# Designing a minibinder for 3-dehydroquinate dehydratase

The target is a 3-dehydroquinate dehydratase from Verrucomicrobiota, possibly just one domain of it. Its site comprises two strands near the N-terminus, with neighbouring loops and helices.

Target sequence: MQWEFFQSNHEGALIDKIAALADAKFDGLVFNPGAFTHTSVALRDALAGAGLRTVEVHISNIYRREEFRHHSYTAAVSQAVITGLGFEGYHAAVRFLLKA

The starting binder, of 94 residues: GAPAPIDIDNEDNFYDENGDPKLKLAVIGADASLYAVAYLRMKKDDIDLYLTLEYDEDDDTATASIRDEDTDEVLESKTEDASGDADQEFVFNI

Structure prediction before any mutation:
């Protein structure tokens, strides 16, 4: 089993990594887009084009935060969204992807 | 149609005939969000494992470590530059 972990503050690097994962035929993606969740049409389009089985994860419950965090551009192209479970959100996302 | 589900309890699903990993998963984050992935549990050879991703503010480095869940012993680790606008990438075969 291969695991890849990638962290970047650069939208372009995230876009390029998503494309590279698709080219390498990755079976699943757990994605926490941070603030780009609420702003990035570009990340949405990158995910849509890549076709990866994606679970979007947020550590905090984004619906308890500011109004502008209540919308996600990436959710519509993700298989599922997990929010507010802390670190357990990543674990749940991985278990979901492995069982499908 | 959708790809067939992968049965993680079948070892033949993890490797191809050349011994290369069949199953590939990625965890991607922005805004230092992956430092929260520190307790992702895994299993290899009937040993329970977990991954920690730690930032060292003195050196501006990030270290990903695979640990024994029972003893916390570091079994494998990789360190990447985390200064400025550096990206971090860690690849493990388990």

Every structure and outcome here is a computational prediction, and none comes from an assay. Each design adds substitutions to the best binder so far, called the reference, and is compared with it.

## The paired strands and their surroundings

Binder Ala26 sits in a strand paired with both target strands. What follows from A26S/Y35I?

Prediction: The design binds more weakly. Ala26 lies against target Leu21 and Phe26, while the binder's loop residue Tyr35 hydrogen-bonds to target Gln7. Serine may suit that greasy patch poorly, and isoleucine's side chain cannot hydrogen-bond, but the new complex cannot be modelled reliably.

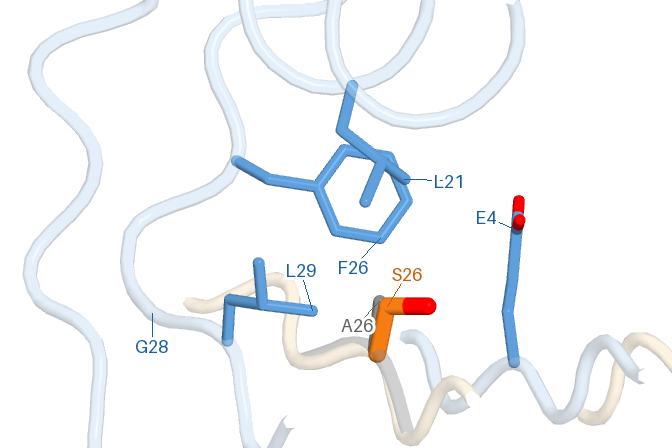
A26S, with the old side chain gray, the new one orange, and target residues including Leu21 and Phe26 blue. In every panel, a dashed line is a polar contact in that particular model; the description keeps to bonds found in a majority of the models.

What about A26S/F90R, which also alters the binder's last strand?

Prediction: Predicted binding is greatly reduced. Binder Phe90 normally rests on target Phe5, so arginine would bring charge to an aromatic contact. Again no dependable arrangement emerges, and neither substitution can be blamed alone.

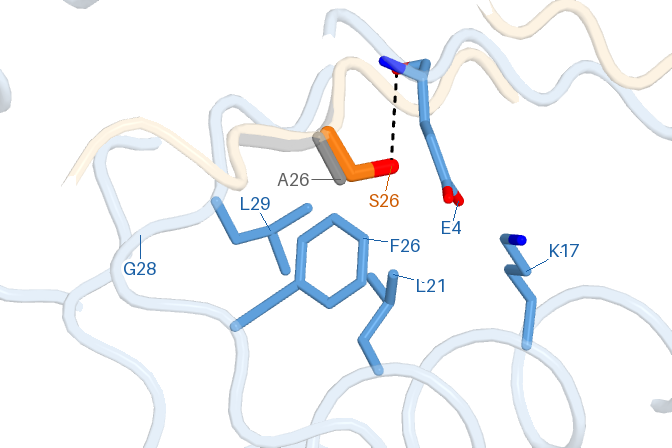
A26S near target Lys17, Leu21 and Phe26.

How do larger strand residues fare in A26W/V91F?

Prediction: The pair is predicted to impair binding. Binder Trp26 reaches target Glu4 but loses the backbone hydrogen bond to Gly28, and binder Leu23 loses its own to target Gln2. Phe91 keeps valine's partners. The added bulk may distort the strand pairing.

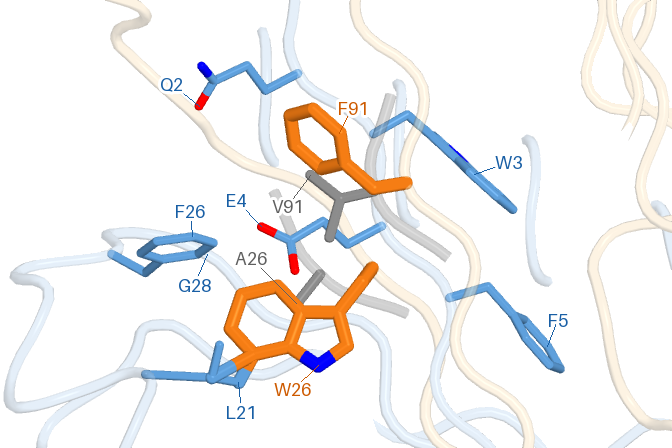
A26W/V91F with target Gln2, Glu4, Leu21 and Phe26.

What if two polar residues turn hydrophobic, as in R41F/Q88M?

Prediction: This design is inferior by the score. Binder loop position 41 still touches target His91. Met88 keeps the backbone bond to target Gln7 but gives up glutamine's side-chain hydrogen bond, a plausible cost.

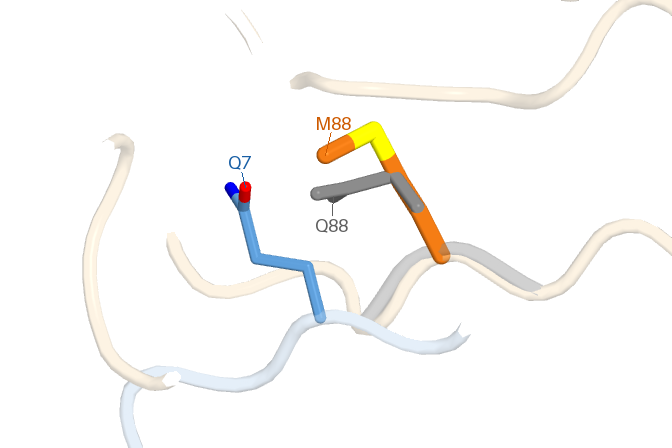
Q88M beside target Gln7.

And if two hydrophobic residues turn polar, as in I8K/V91T?

Prediction: Predicted binding is improved, and this becomes the reference. Threonine retains valine's strand-friendly branching, and its hydroxyl lets binder position 91 hydrogen-bond to target Glu4. Binder loop residue 8 leaves target Leu98, while binder Leu25 gains target Leu97. The new hydrogen bond may help, though its effect is not isolated.

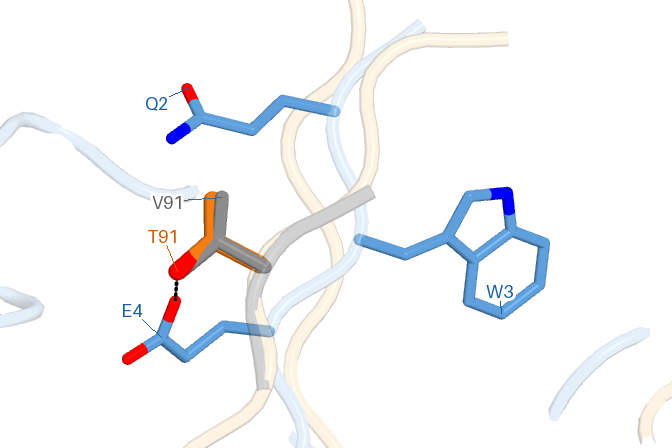
V91T with target Gln2, Trp3 and Glu4.

## Around target Ser8 and Phe5

What comes of two loop substitutions, D31S/D87P?

Prediction: Together they are predicted to be harmful. Binder Ser31 trades a backbone bond with target Asn9 for one with Ser8. Pro87 still lies against target Phe6 and Ser8 but lacks aspartate's hydrogen bond to Ser8, which may explain the decline.

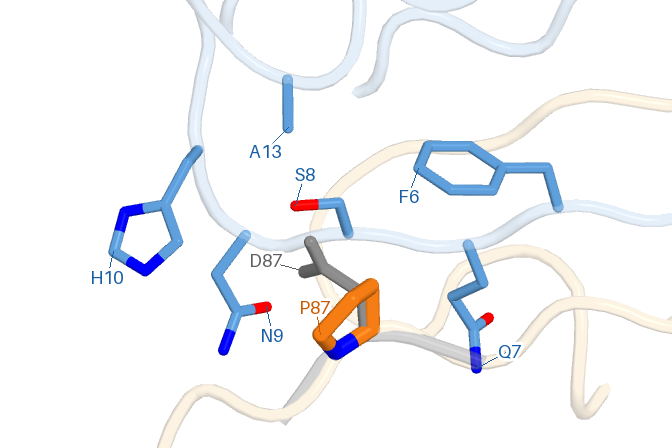
D87P near target Phe6, Ser8 and His10.

How does the same serine fare in D31S/L53I?

Prediction: The design is predicted to bind more tightly and becomes the reference. Binder Ser31 hydrogen-bonds to target Asn9 and pairs with Ser8 through the backbone. In a binder strand, Ile53 reaches target Phe5, which leucine does not steadily touch. Since this design and the previous one share Ser31, their difference points to gaining Ile53, keeping Asp87, or both.

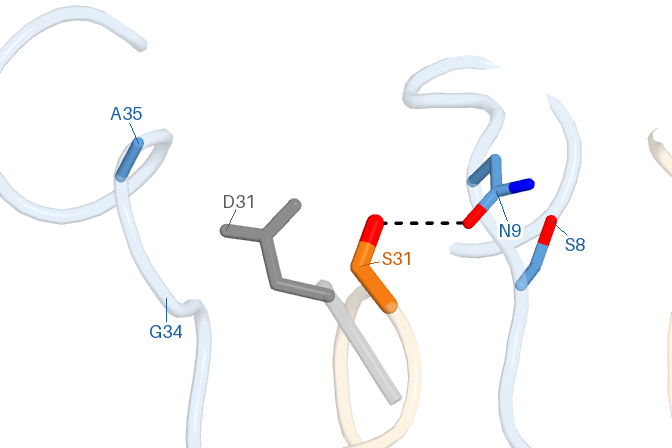
D31S beside target Ser8 and Asn9.

What happens when A36G/A38W redistributes bulk along the binder's second strand?

Prediction: The pair is predicted to improve binding and is carried forward. Binder Ala36 contacts target Ile59, Phe87 and Tyr90, whereas glycine only grazes Phe87. Trp38, however, settles against target Phe5, Phe87 and Tyr90. Its broad ring plausibly suits this aromatic cluster, with glycine perhaps making room, but the two are not tested separately.

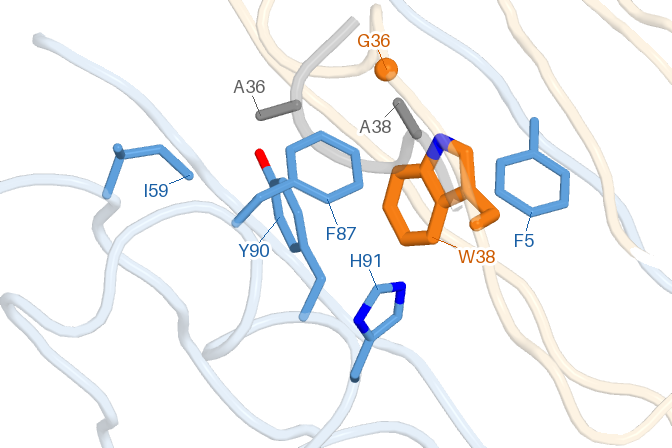
A36G/A38W among target Phe5, Ile59, Phe87 and Tyr90.

## Along the target's N-terminal strand and the adjoining loop

Does removing two charges with K22M/E89L matter?

Prediction: Predicted binding is essentially unchanged, so the reference stays. Replacing binder strand residue Glu89 removes both a likely repulsion from target Glu4 and a salt bridge to Lys17, effects that may cancel. In a binder loop, Met22 gains target Met1 as Pro21 loses it.

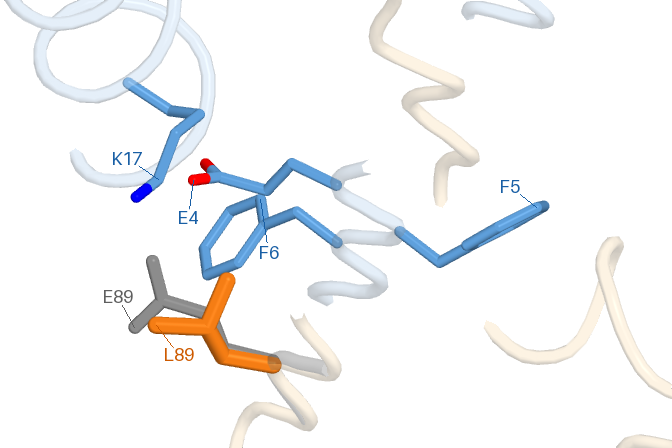
E89L with target Glu4, Phe6 and Lys17.

What do the strand substitutions V27I/N93S do?

Prediction: They are predicted to be harmless, but are not kept. Binder Ile27 preserves the backbone pairing and adds contact with target Trp3, to no evident benefit. Position 93 only brushes the target either way.

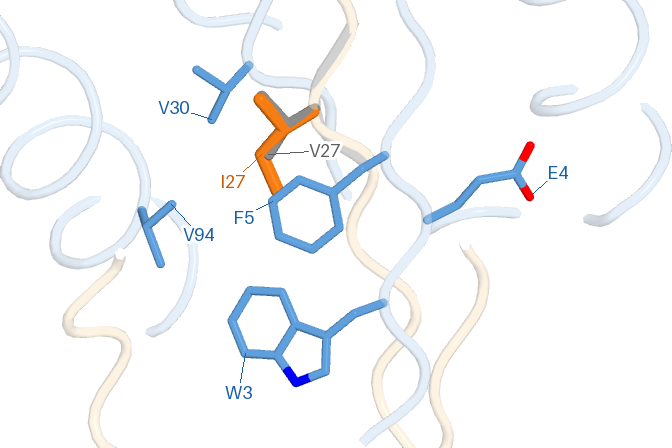
V27I among target Trp3, Phe5 and Val30.

Suppose K22R/F92W enlarges two side chains while keeping their character?

Prediction: The design scores about level with the reference, which stands. Binder Arg22 remains on the fringe of target Asp27. Trp92 keeps the backbone bond to target Trp3, which needs no particular ring.

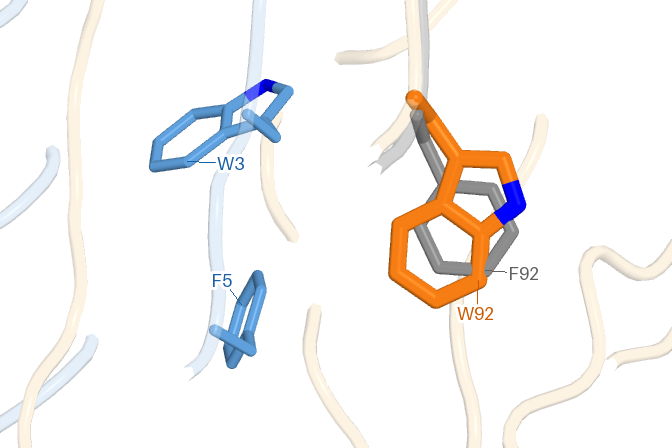
F92W near target Trp3 and Phe5.

Where does F14Y/N93A lead?

Prediction: Predicted binding hardly moves, and neither substitution is retained. Binder loop position 14 has no lasting target contact before or after, and position 93 still only skims target Met1 and Gln2.

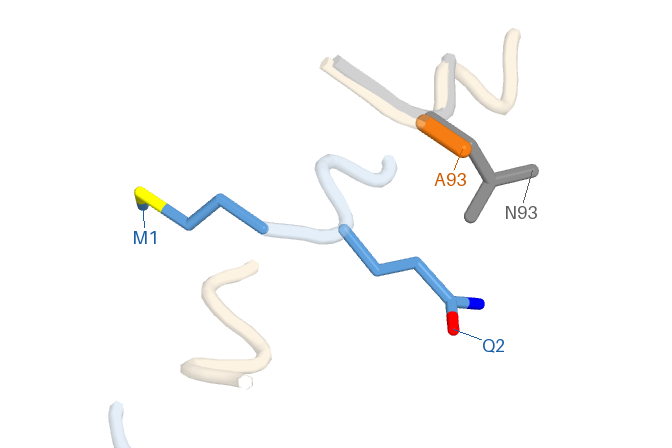
N93A beside target Met1 and Gln2.

What about adding bulk to a binder loop with G84L/D85Y?

Prediction: The pair is predicted to be neutral and is left behind. Leu84 gains a backbone hydrogen bond to target Asn9. Tyr85 keeps one to target His10 but loses the packing there, so neither larger side chain finds a surface to cover.

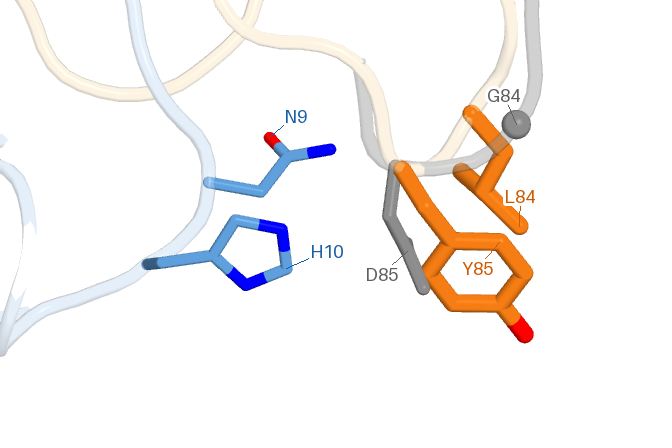
G84L/D85Y with target Asn9 and His10.

## Target Gln7, the aromatic cluster and the N-terminus

How does the binder respond to the loop substitutions K22Q/Y35R?

Prediction: It is predicted to bind far more weakly. Arg35 loses tyrosine's hydrogen bond and packing with target Gln7, and binder Ser33 also lets go of Gln7. Position 22 stays peripheral and varies in two neutral designs, making Y35R the likelier cause.

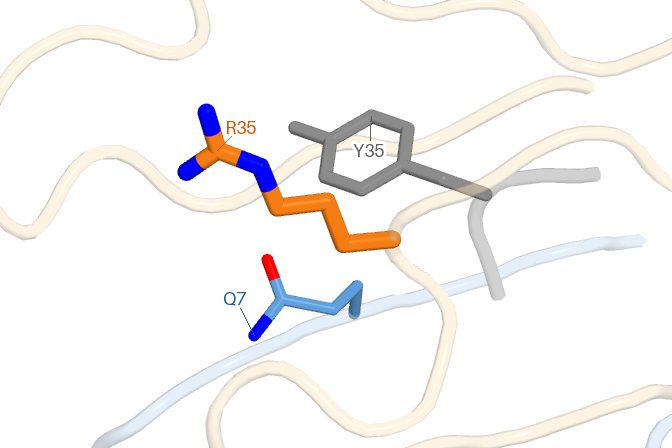
Y35R beside target Gln7.

What if tryptophan moves from strand to loop, through L34W/W38V?

Prediction: Predicted binding is sharply reduced. Binder Val38 scarcely reaches target Tyr90 and abandons Phe5 and Phe87. Trp34 touches target Gln7 and Tyr90 but loses leucine's Phe5 contact and backbone bond to Gln7. Poorer coverage of the aromatic cluster probably contributes.

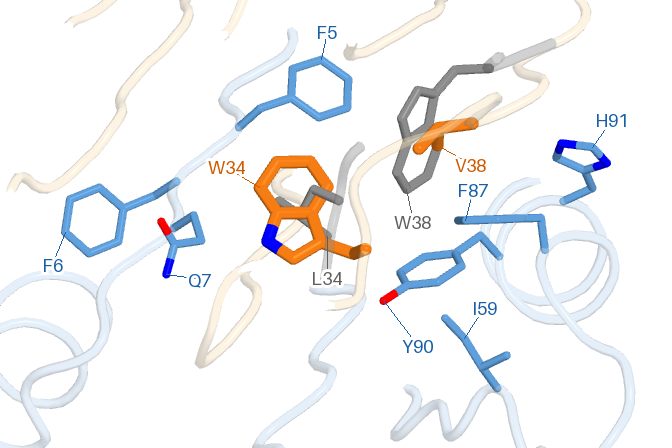
L34W/W38V among target Phe5, Gln7, Phe87 and Tyr90.

What results from L23G/F90R?

Prediction: The design is far inferior by the score. Binder loop residue Gly23 loses leucine's packing against target Met1 and Asp27, along with the backbone bond to Gln2. Arg90 loses phenylalanine's backbone pairing and nearly all contact with target Phe5. Both designs containing F90R fare very poorly, which implicates it without isolating it.

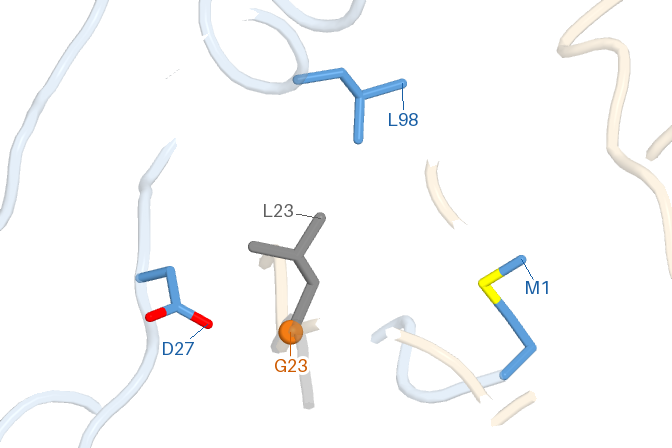
L23G near target Met1, Asp27 and Leu98.

## The whole interface

The best design carries I8K/D31S/A36G/A38W/L53I/V91T. It is predicted to bind far more tightly than the start, and its interface is modelled with confidence.

Its sequence: GAPAPIDKDNEDNFYDENGDPKLKLAVIGASASLYGVWYLRMKKDDIDLYLTIEYDEDDDTATASIRDEDTDEVLESKTEDASGDADQEFTFNI

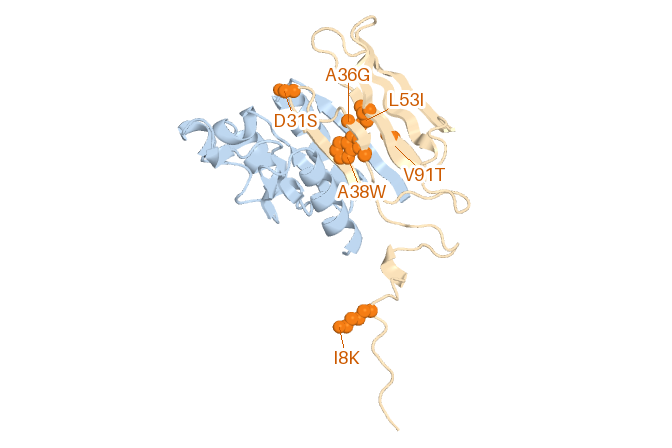
The final complex, with the target pale blue, the binder pale orange, and side chains that differ from the start as orange spheres.

The predictions favor a binder that pairs backbone to backbone with the target's strands, here through binder residues 23–31 and 88–94. Within that framework they favor a small Ala26, hydrophobic Leu23 and aromatic Phe90. Target Phe5 draws a nonpolar group that includes binder Leu34, Ile53 and Trp38, the last also covering target Phe87 and Tyr90 and accompanied by a tiny Gly36.

Along target Gln7 to Asn9, the favored binder side chains can hydrogen-bond: Ser31, Tyr35, Asp87 and Gln88. Thr91 offers similar chemistry near target Glu4, although its side-chain bond and that of Ser31 do not persist in the final model. Binder positions 14, 22 and 93 appear tolerant.

The predictions argue against arginine at binder position 35 or 90, serine or tryptophan at 26, shrinking Leu23 or Trp38, and giving up hydrogen bonds to target Gln7 and Ser8. Each of these warnings is inferred from substitutions made in pairs.